Design review of a minibinder against a DUF3291 domain-containing protein from the Streptomyces althioticus group

Target sequence: MPRLALYTFGVLTCPLSDPAPATREFYALGEAVYRSVAAHPGYLAHAEPAGGEQGVLFGADWGAWGEFAVPAWYAKGRTPDTIALAATLSLWIDLGSARDAVYTGLHREALTRRLDWFERSPHPSHVLWWVSEDVTPTWQEGVEKLERLHHDGPAPHRFTFSRPYTPESAPARA

Starting binder sequence: SREEAKEFRRNMRAFARLLIKFAESDLSVEEQLAMVEANPDLSESSRKLLKSEVRGGLKSPKAQNYLAFLKYGAQWFIALNA

Backbone model:
């Protein structure tokens, strides 16, 4: 059975090197929100470093999830002092489960606070696609699909919760 | 551009790996500075920043925030505008 990949990317209002109180609150809430999402019956996995601690994001060994990457529009002009991102990559049994996990419970409550933590952006903040049962999606794949979503819009191999597609490439109910 | 994104990733990878190595090892300040200088993947601004933090013994609030947040910055889940 195909599985649903979800890549998210957001720009925080403050750099990680000098976080404002709201940014610290974002991280303090994160573990509980993560546990709530990971407890959902339709949750399969999320990207995490393989083996012990080897570095962070860009330096970590992500195993089958591939090398950490960010959208090119984000990378432009950034230095260690200006890094202000949050990104996730996860796998779900189906669209209904992913939608339910994101839009209900603690994650829904966190979403009501999104403008306290994240900058508004003309770029999309999430992308969905189907993967074969034995395939692990990669960070670079998610980045490419998010960039293509912005440029070309939704399609069967890159879509959103508002414009979803079935594994058979047909439009699905939003 | 894709070229800029590749340079950014190479720089951030080098920056993050060196910072963690320095925090987790017993290298001298002199050894750390030599490694920063020798690393070909660091941008000039990242090299300057790392040298400054190494000379300060990695005790600054900025260095501690790097270690805390860069290490765990993608560890929890939220979808924006989904």
């Amino acid at each position: 059975m195909p599985r649903l990949a979800l890549y998210t990317f957001g720009v925080l209002t403050c750099p990680l090197s000098d976080p404002a109180p709201a940014t610290r609150e974002f991280y303090a809430l994160g573990e509980a929100v993560y546990r709530s999402v990971a407890a959902h019956p339709g949750y399969l996995a999320h990207a995490e470093p393989a083996g012990g601690e080897q570095g962070v994001l860009f330096g970590a060994d992500w195993g089958a999830w591939g090398e950490f990457a960010v959208p090119a529009w984000y990378a432009k002009g950034r230095t260690p002092d200006t890094i202000a991102l949050a990104a996730t990559l996860s796998l779900w049994i189906d669209l209904g489960s992913a939608r339910d996990a994101v839009y209900t419970g603690l994650h829904r409550e966190a979403l009501t606070r999104r403008l306290d933590w994240f900058e508004r952006s003309p770029h999309p903040s999430h992308v969905l696609w189907w993967v074969s049962e034995d395939v692990t999606p990669t960070w670079q794949e998610g980045v490419e699909k998010l960039e293509r979503l912005h440029h070309d819009g939704p399609a069967p191999h890159r879509f959103t919760f508002s414009r979803p597609y079935t594994p058979e490439s047909a439009p699905a109910r939003a | 551009s894709r070229e800029e994104a590749k340079e950014f990733r190479r720089n951030m990878r080098a920056f993050a790996r060196l910072l963690i190595k320095f925090a987790e090892s017993d290298l001298s300040v002199e050894e750390q500075l030599a490694m920063v200088e020798a690393n070909p993947d660091l941008s000039e601004s990242s090299r300057k920043l790392l040298k400054s933090e190494v000379r300060g013994g990695l005790k600054s609030p900025k260095a501690q925030n790097y270690l805390a947040f860069l290490k765990y910055g993608a560890q929890w889940f939220i979808a924006l505008n989904a």

All structures and binding effects here are model predictions, and experiments might show something different.

The first round put tyrosine in place of binder Phe8 and leucine in place of Phe15, both in helix 1. Predicted binding was reduced. Tyr8 traded target Ile83 for Tyr74, while Leu15 still lay against target Pro80. An added hydroxyl or a lost ring may have disturbed this largely nonpolar patch. The starting design remained the template, the best design so far.

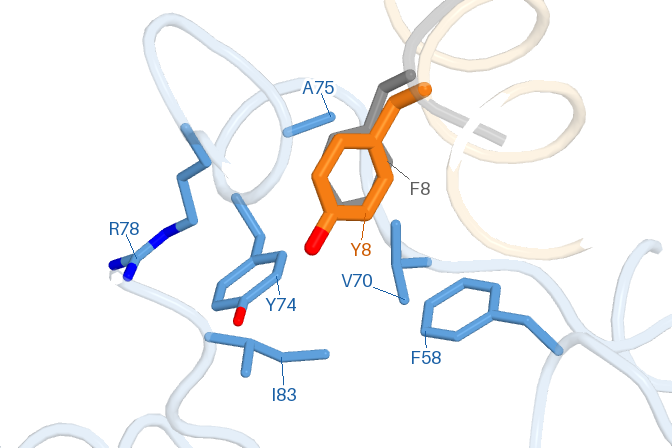
Tyrosine in place of Phe8 near target Phe58, Tyr74 and Ile83, with the old side chain gray, the new one orange and target residues blue. These views use one predicted model apiece and draw its polar contacts as dashes; the text counts only contacts that most of the models share.

Valine in place of Met12 in helix 1, with glutamine in place of the terminal Ala82, underperformed in silico and was dropped. Val12 kept methionine's partners, target Phe58, Pro80 and Ile83, though a shorter side chain may have filled the space less well. Gln82 left target Tyr103 and only grazed Pro124 and Ser125.

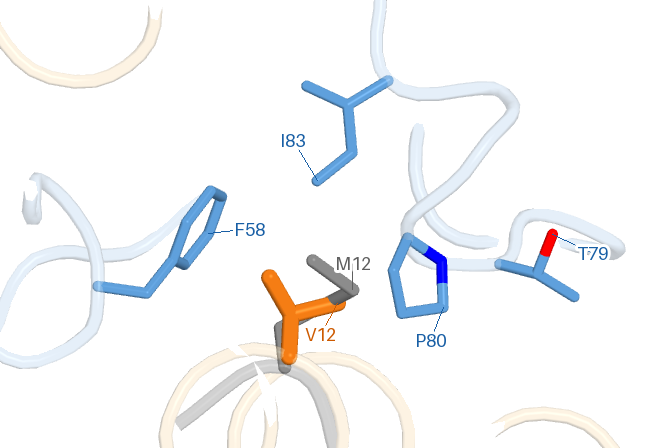
Valine in place of Met12, with target Phe58, Pro80 and Ile83.

Glycine in place of Ser45 in helix 3 and serine in place of Ala74 in the binder's tail loop left predicted binding about unchanged, and the template stood. Ser45 had only brushed target Thr79, and Ala74 had rested on Leu57. Neither replacement held a steady contact, suggesting that those interactions mattered little.

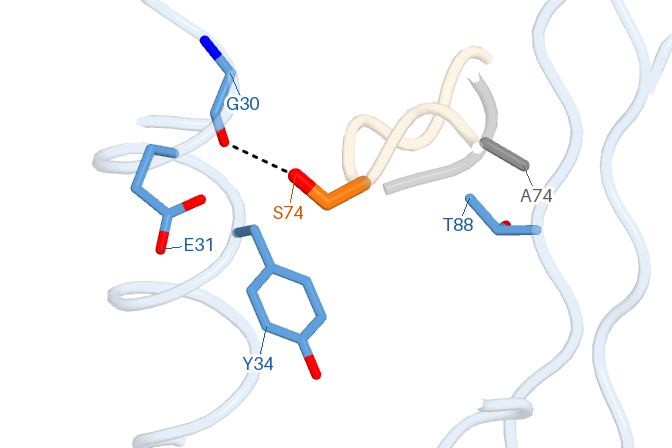
Serine in place of Ala74 near target Glu31 and Tyr34, with the old binder laid onto the new pose.

The next round put phenylalanine in place of Tyr66 and arginine in place of Lys71, both in helix 4. The calculation showed no real preference, and neither was kept. Phe66 lost the hydrogen bond to target Asp81 but still packed against Ser17 and Pro80, while Arg71 gave up the salt bridge to target Glu53. Both polar links seemed dispensable.

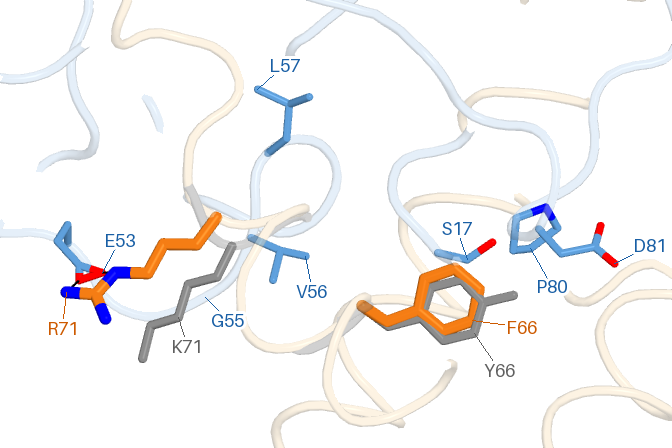
Phenylalanine in place of Tyr66 and arginine in place of Lys71, with target Ser17, Glu53, Pro80 and Asp81.

With alanine in place of Leu80 and proline in place of Ala82, predicted binding held level and the template stayed. Ala80 exchanged leucine's contacts with target Phe118 and Ser125 for one with His126, and Pro82 remained on Tyr103. The end of the tail appeared adaptable.

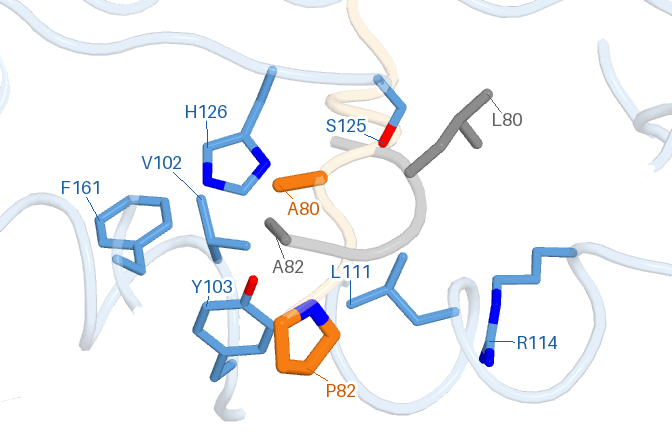
Alanine in place of Leu80 and proline in place of Ala82, with target Tyr103, Ser125 and His126.

Alanine in place of Phe15, together with glutamate in place of Tyr66, was predicted to diminish binding sharply and was discarded. No reliable pose emerged, so there were no new contacts to inspect. Both original rings had lain against target Pro80. Removing them, and bringing a negative charge near target Asp81, may have undone this part of the interface.

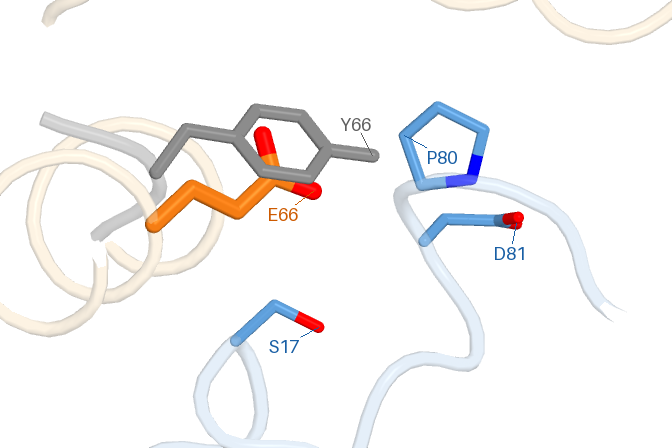
Glutamate in place of Tyr66, with target Ser17, Pro80 and Asp81.

Methionine in place of Leu49 in helix 3 and phenylalanine in place of Ile78 in the tail made little difference in silico and were not adopted. Met49 kept target Pro80 and Asp81. Phe78 stayed on target His107 and swapped Phe118 for Ala110 and Leu111. Both sites apparently accepted another hydrophobic shape.

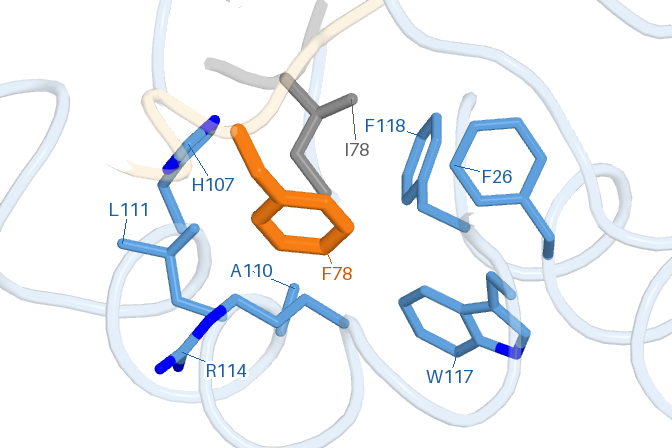
Phenylalanine in place of Ile78, with target His107, Ala110, Leu111 and Phe118.

Leucine in place of Phe8 and asparagine in place of Arg9 were favored by the calculation, and both entered the template. Leu8 kept target Ala75, Arg78 and Ile83 but no longer reached Phe58 or Val70. Where Arg9 had leaned on target Ala69, Asn9 hydrogen-bonded to the backbone of Phe68. Binder Leu70 also gained a backbone bond with target Val56. The smaller residues may have let the binder seat better.

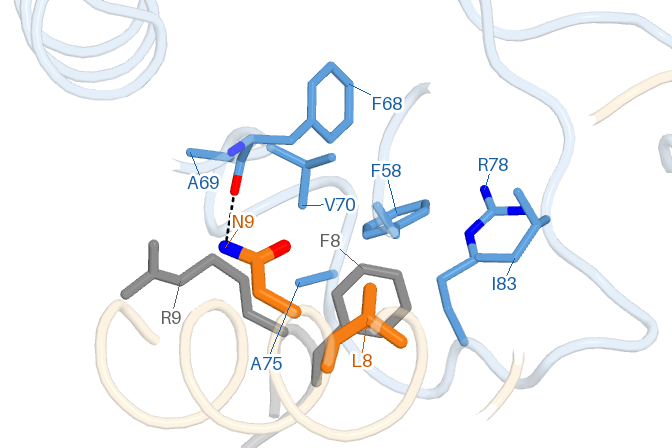
Leucine in place of Phe8 and asparagine in place of Arg9, with target Phe68, Ala69, Ala75, Arg78 and Ile83.

A design with histidine in place of Arg17 in helix 1 and tyrosine in place of Lys62 in helix 4 was expected to be a much weaker binder and was set aside. His17 lost arginine's packing and backbone hydrogen bond at target Gly59, perhaps for lack of reach. Tyr62 touched target Asp81 but could not replace lysine's salt bridge, and binder Asn65 and Tyr66 both came away from target Ser17.

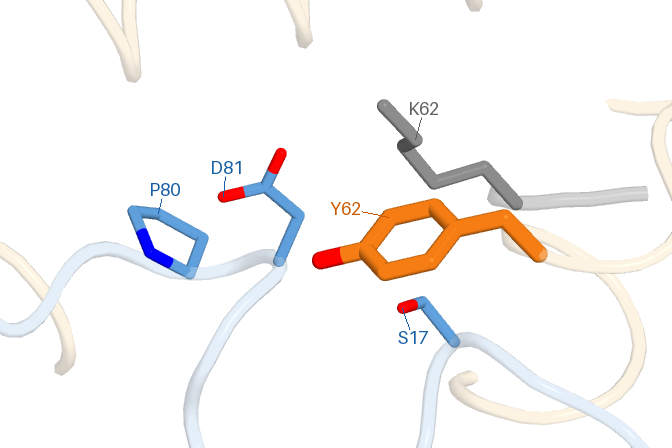
Tyrosine in place of Lys62, with target Ser17, Pro80 and Asp81.

Glutamine in place of Asn9 and tryptophan in place of Phe77 in the tail were predicted to boost binding, and both were carried forward. The longer Gln9 packed against target Ala69 and moved its hydrogen bond from the backbone of Phe68 to that of Val70. Trp77 settled on target Tyr34, whereas phenylalanine had touched Val37, Thr88, Ser90 and Trp92. Either change could have supplied the gain.

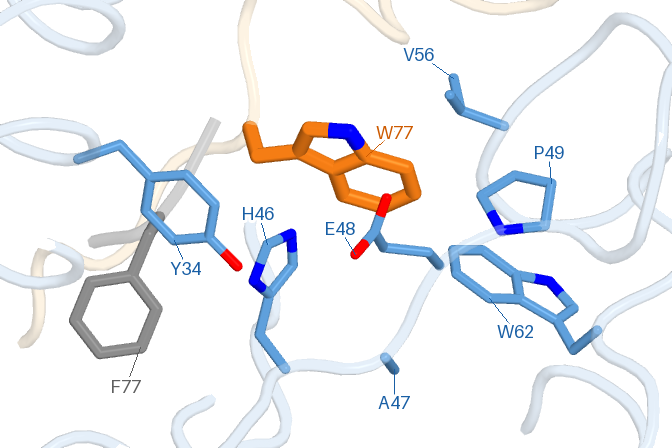
Tryptophan in place of Phe77 near target Tyr34, with the old binder laid onto the new pose.

Phenylalanine in place of Leu8 and asparagine in place of Gln9 restored two earlier residues. The pair was disfavored by the calculation and rejected. Phe8 regained target Phe58 and Val70, but Asn9 merely touched Ala69, without glutamine's hydrogen bond. Broader packing at position 8 apparently could not make up for that loss, or was itself a poorer fit.

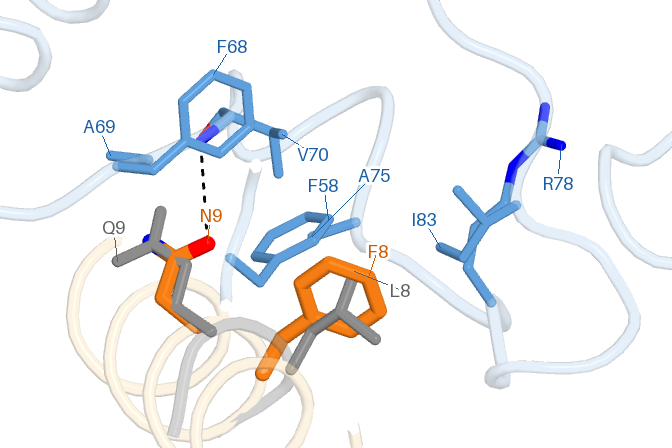
Phenylalanine in place of Leu8 and asparagine in place of Gln9, with target Phe58, Ala69 and Val70.

Predicted binding was essentially unchanged by lysine in place of Phe69 in helix 4 and valine in place of Ala82, so the template remained. Lys69 lost target Pro19 but kept Leu16 and Tyr27, and its hydrogen bonds to the backbone of Leu16 and Asp18 may have offset the missing ring. Val82 lacked alanine's backbone bond to target Ser125.

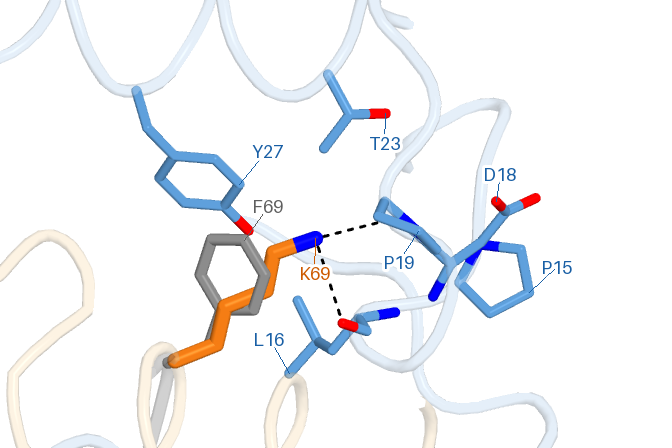
Lysine in place of Phe69, with target Leu16, Asp18, Pro19 and Tyr27.

Tyrosine in place of Phe69 and phenylalanine in place of Trp76 in the tail performed about as well as the template in silico and did not replace it. Tyr69 left target Leu16 and Pro19 but retained Tyr27. Phe76 rested on target Gly30, whereas tryptophan had only skimmed Tyr27. Neither site seemed to demand a particular ring.

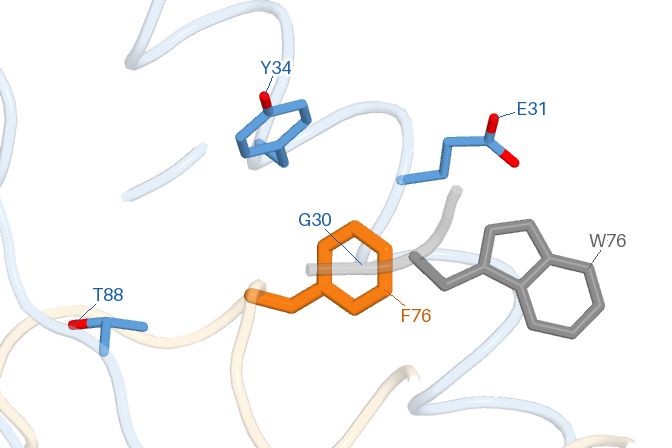
Phenylalanine in place of Trp76 near target Gly30, with the old binder laid onto the new pose.

Lysine in place of Arg17 and arginine in place of Gln75 in the tail had no clear effect on predicted binding and were not retained. Lys17 lost the hydrogen bonds to the backbone of target Gly59 and Ala60 but still lay against Gly59, so a long, basic side chain may have been enough. Position 75 made only glancing contact before and after.

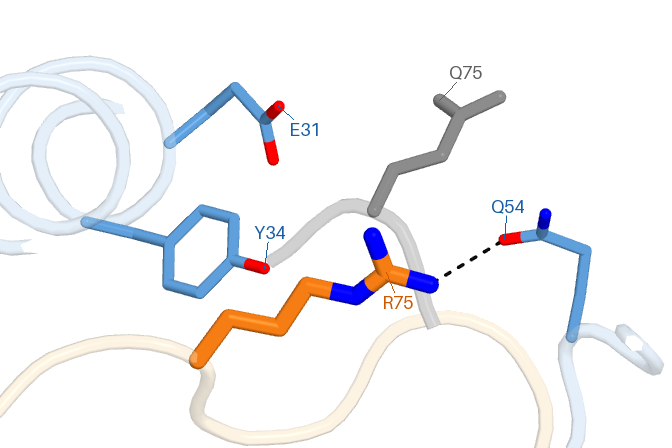
Arginine in place of Gln75 near target Glu31, Tyr34 and Gln54, with the old binder laid onto the new pose.

Proline in place of Tyr66 and leucine in place of Ile78 underperformed in silico and were dropped. Pro66 lost tyrosine's contacts with target Ser17, Pro80 and Asp81, and the pose shifted. Proline lacks both the aromatic ring and the backbone NH that supports a helix, making it the likelier cause. Position 78 scarcely met the target in either design.

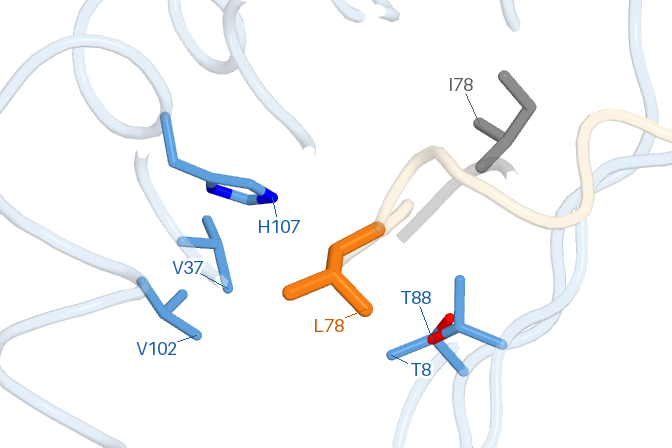
Leucine in place of Ile78 near target Thr8, Thr88 and His107, with the old binder laid onto the new pose.

With aspartate in place of Ala16 in helix 1 and leucine in place of Tyr72 in the tail, predicted binding was improved, and this design became the template. Ala16 had hardly reached target Gly59, whereas Asp16 hydrogen-bonded to the backbone of Phe58. Leu72 packed against target Tyr27, where tyrosine had found no steady partner. Binder Arg2 also gained a bond to the backbone of target Val70. Engaging previously idle positions plausibly helped.

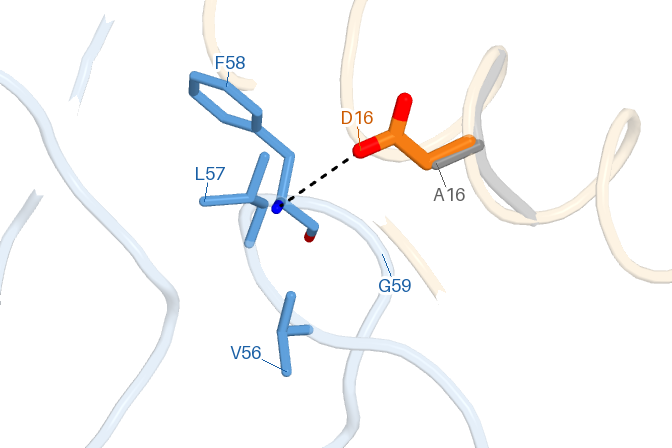
Aspartate in place of Ala16, with target Phe58 and Gly59.

Leucine in place of Arg2 in helix 1 and tyrosine in place of Lys62 were predicted to diminish binding and were rejected. Leu2 could reproduce neither the salt bridge to target Glu147 nor the hydrogen bond to the Val70 backbone. Tyr62 added target Pro80 and Asp81 to lysine's contact with Ser17, yet binder Tyr66 lost target Ile83. The bulky ring may again have unsettled its neighbors.

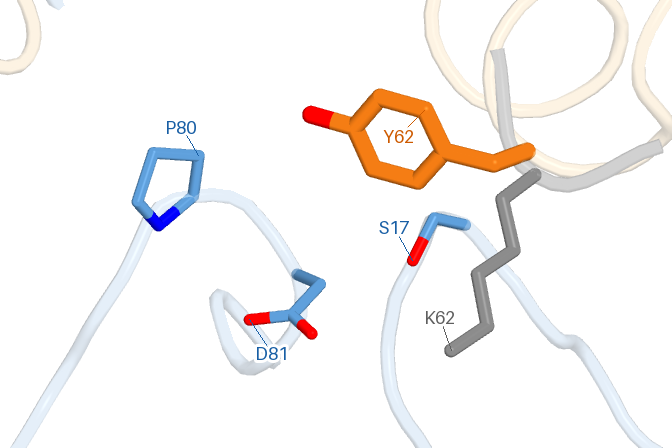
Tyrosine in place of Lys62, with target Ser17, Pro80 and Asp81.

Glutamine in place of Asp16 and asparagine in place of Tyr66 gave what was expected to be a weaker binder, so the template was kept. Gln16 preserved the bond to the backbone of target Phe58 and added one to Gly59. Asn66 held target Ser17 but lost Leu16 and Ile83. The missing ring was the more plausible cause, though it was not tested alone.

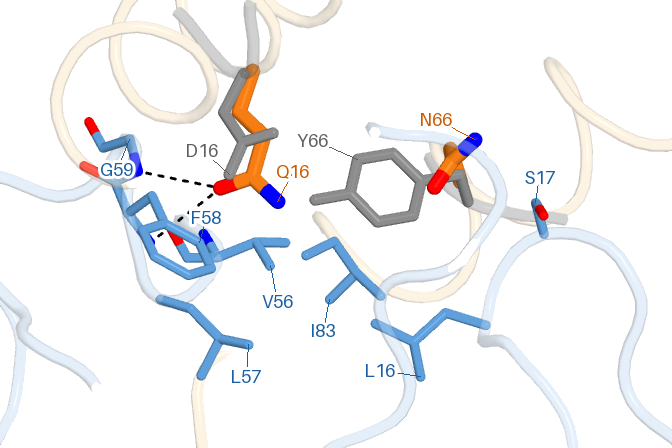
Glutamine in place of Asp16 and asparagine in place of Tyr66, with target Leu16, Ser17, Phe58, Gly59 and Ile83.

The best design overall carried Leu8, Gln9, Asp16, Leu72 and Trp77. It was predicted to bind far better than the starting design, with a confidently modelled interface.

Final binder sequence: SREEAKELQRNMRAFDRLLIKFAESDLSVEEQLAMVEANPDLSESSRKLLKSEVRGGLKSPKAQNYLAFLKLGAQWWIALNA

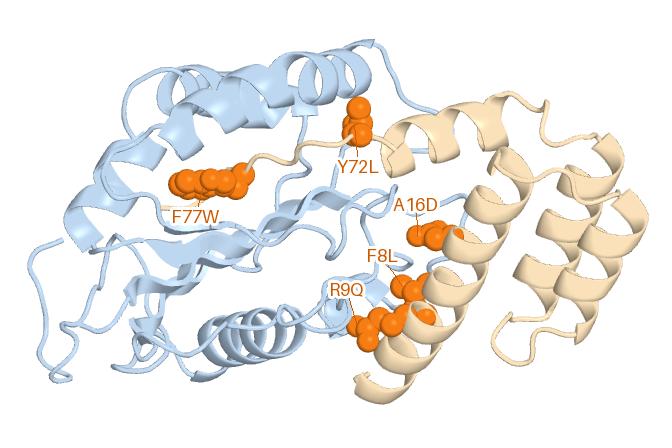
The final complex, with the target pale blue, the binder pale orange and side chains that differ from the start as orange spheres.

Because changes came in pairs, preferences at single positions remained inferences. The predictions favored hydrophobic cover for target Phe58, Ala75, Pro80 and Ile83, supplied by binder Leu8, Met12 and Phe15. They also favored an aromatic ring at binder position 66, beside target Leu16 and Ser17, with its hydroxyl apparently optional. Around this core, the favored polar side chains reached the target's backbone: Gln9 and Arg2 at Val70, Asp16 at Phe58, and Arg17 at Gly59, where lysine was tolerated. Arg2 also paired with target Glu147. In the tail, the favored designs placed Leu72 on target Tyr27 and carried Trp77, which ended up on target Thr88, while binder positions 69, 76, 78, 80 and 82 accepted some variation. The calculations argued against glutamate, proline or asparagine at 66 and, more tentatively, against a ring at 8 or 62, a smaller side chain at 12 or 15, histidine at 17 and leucine at 2.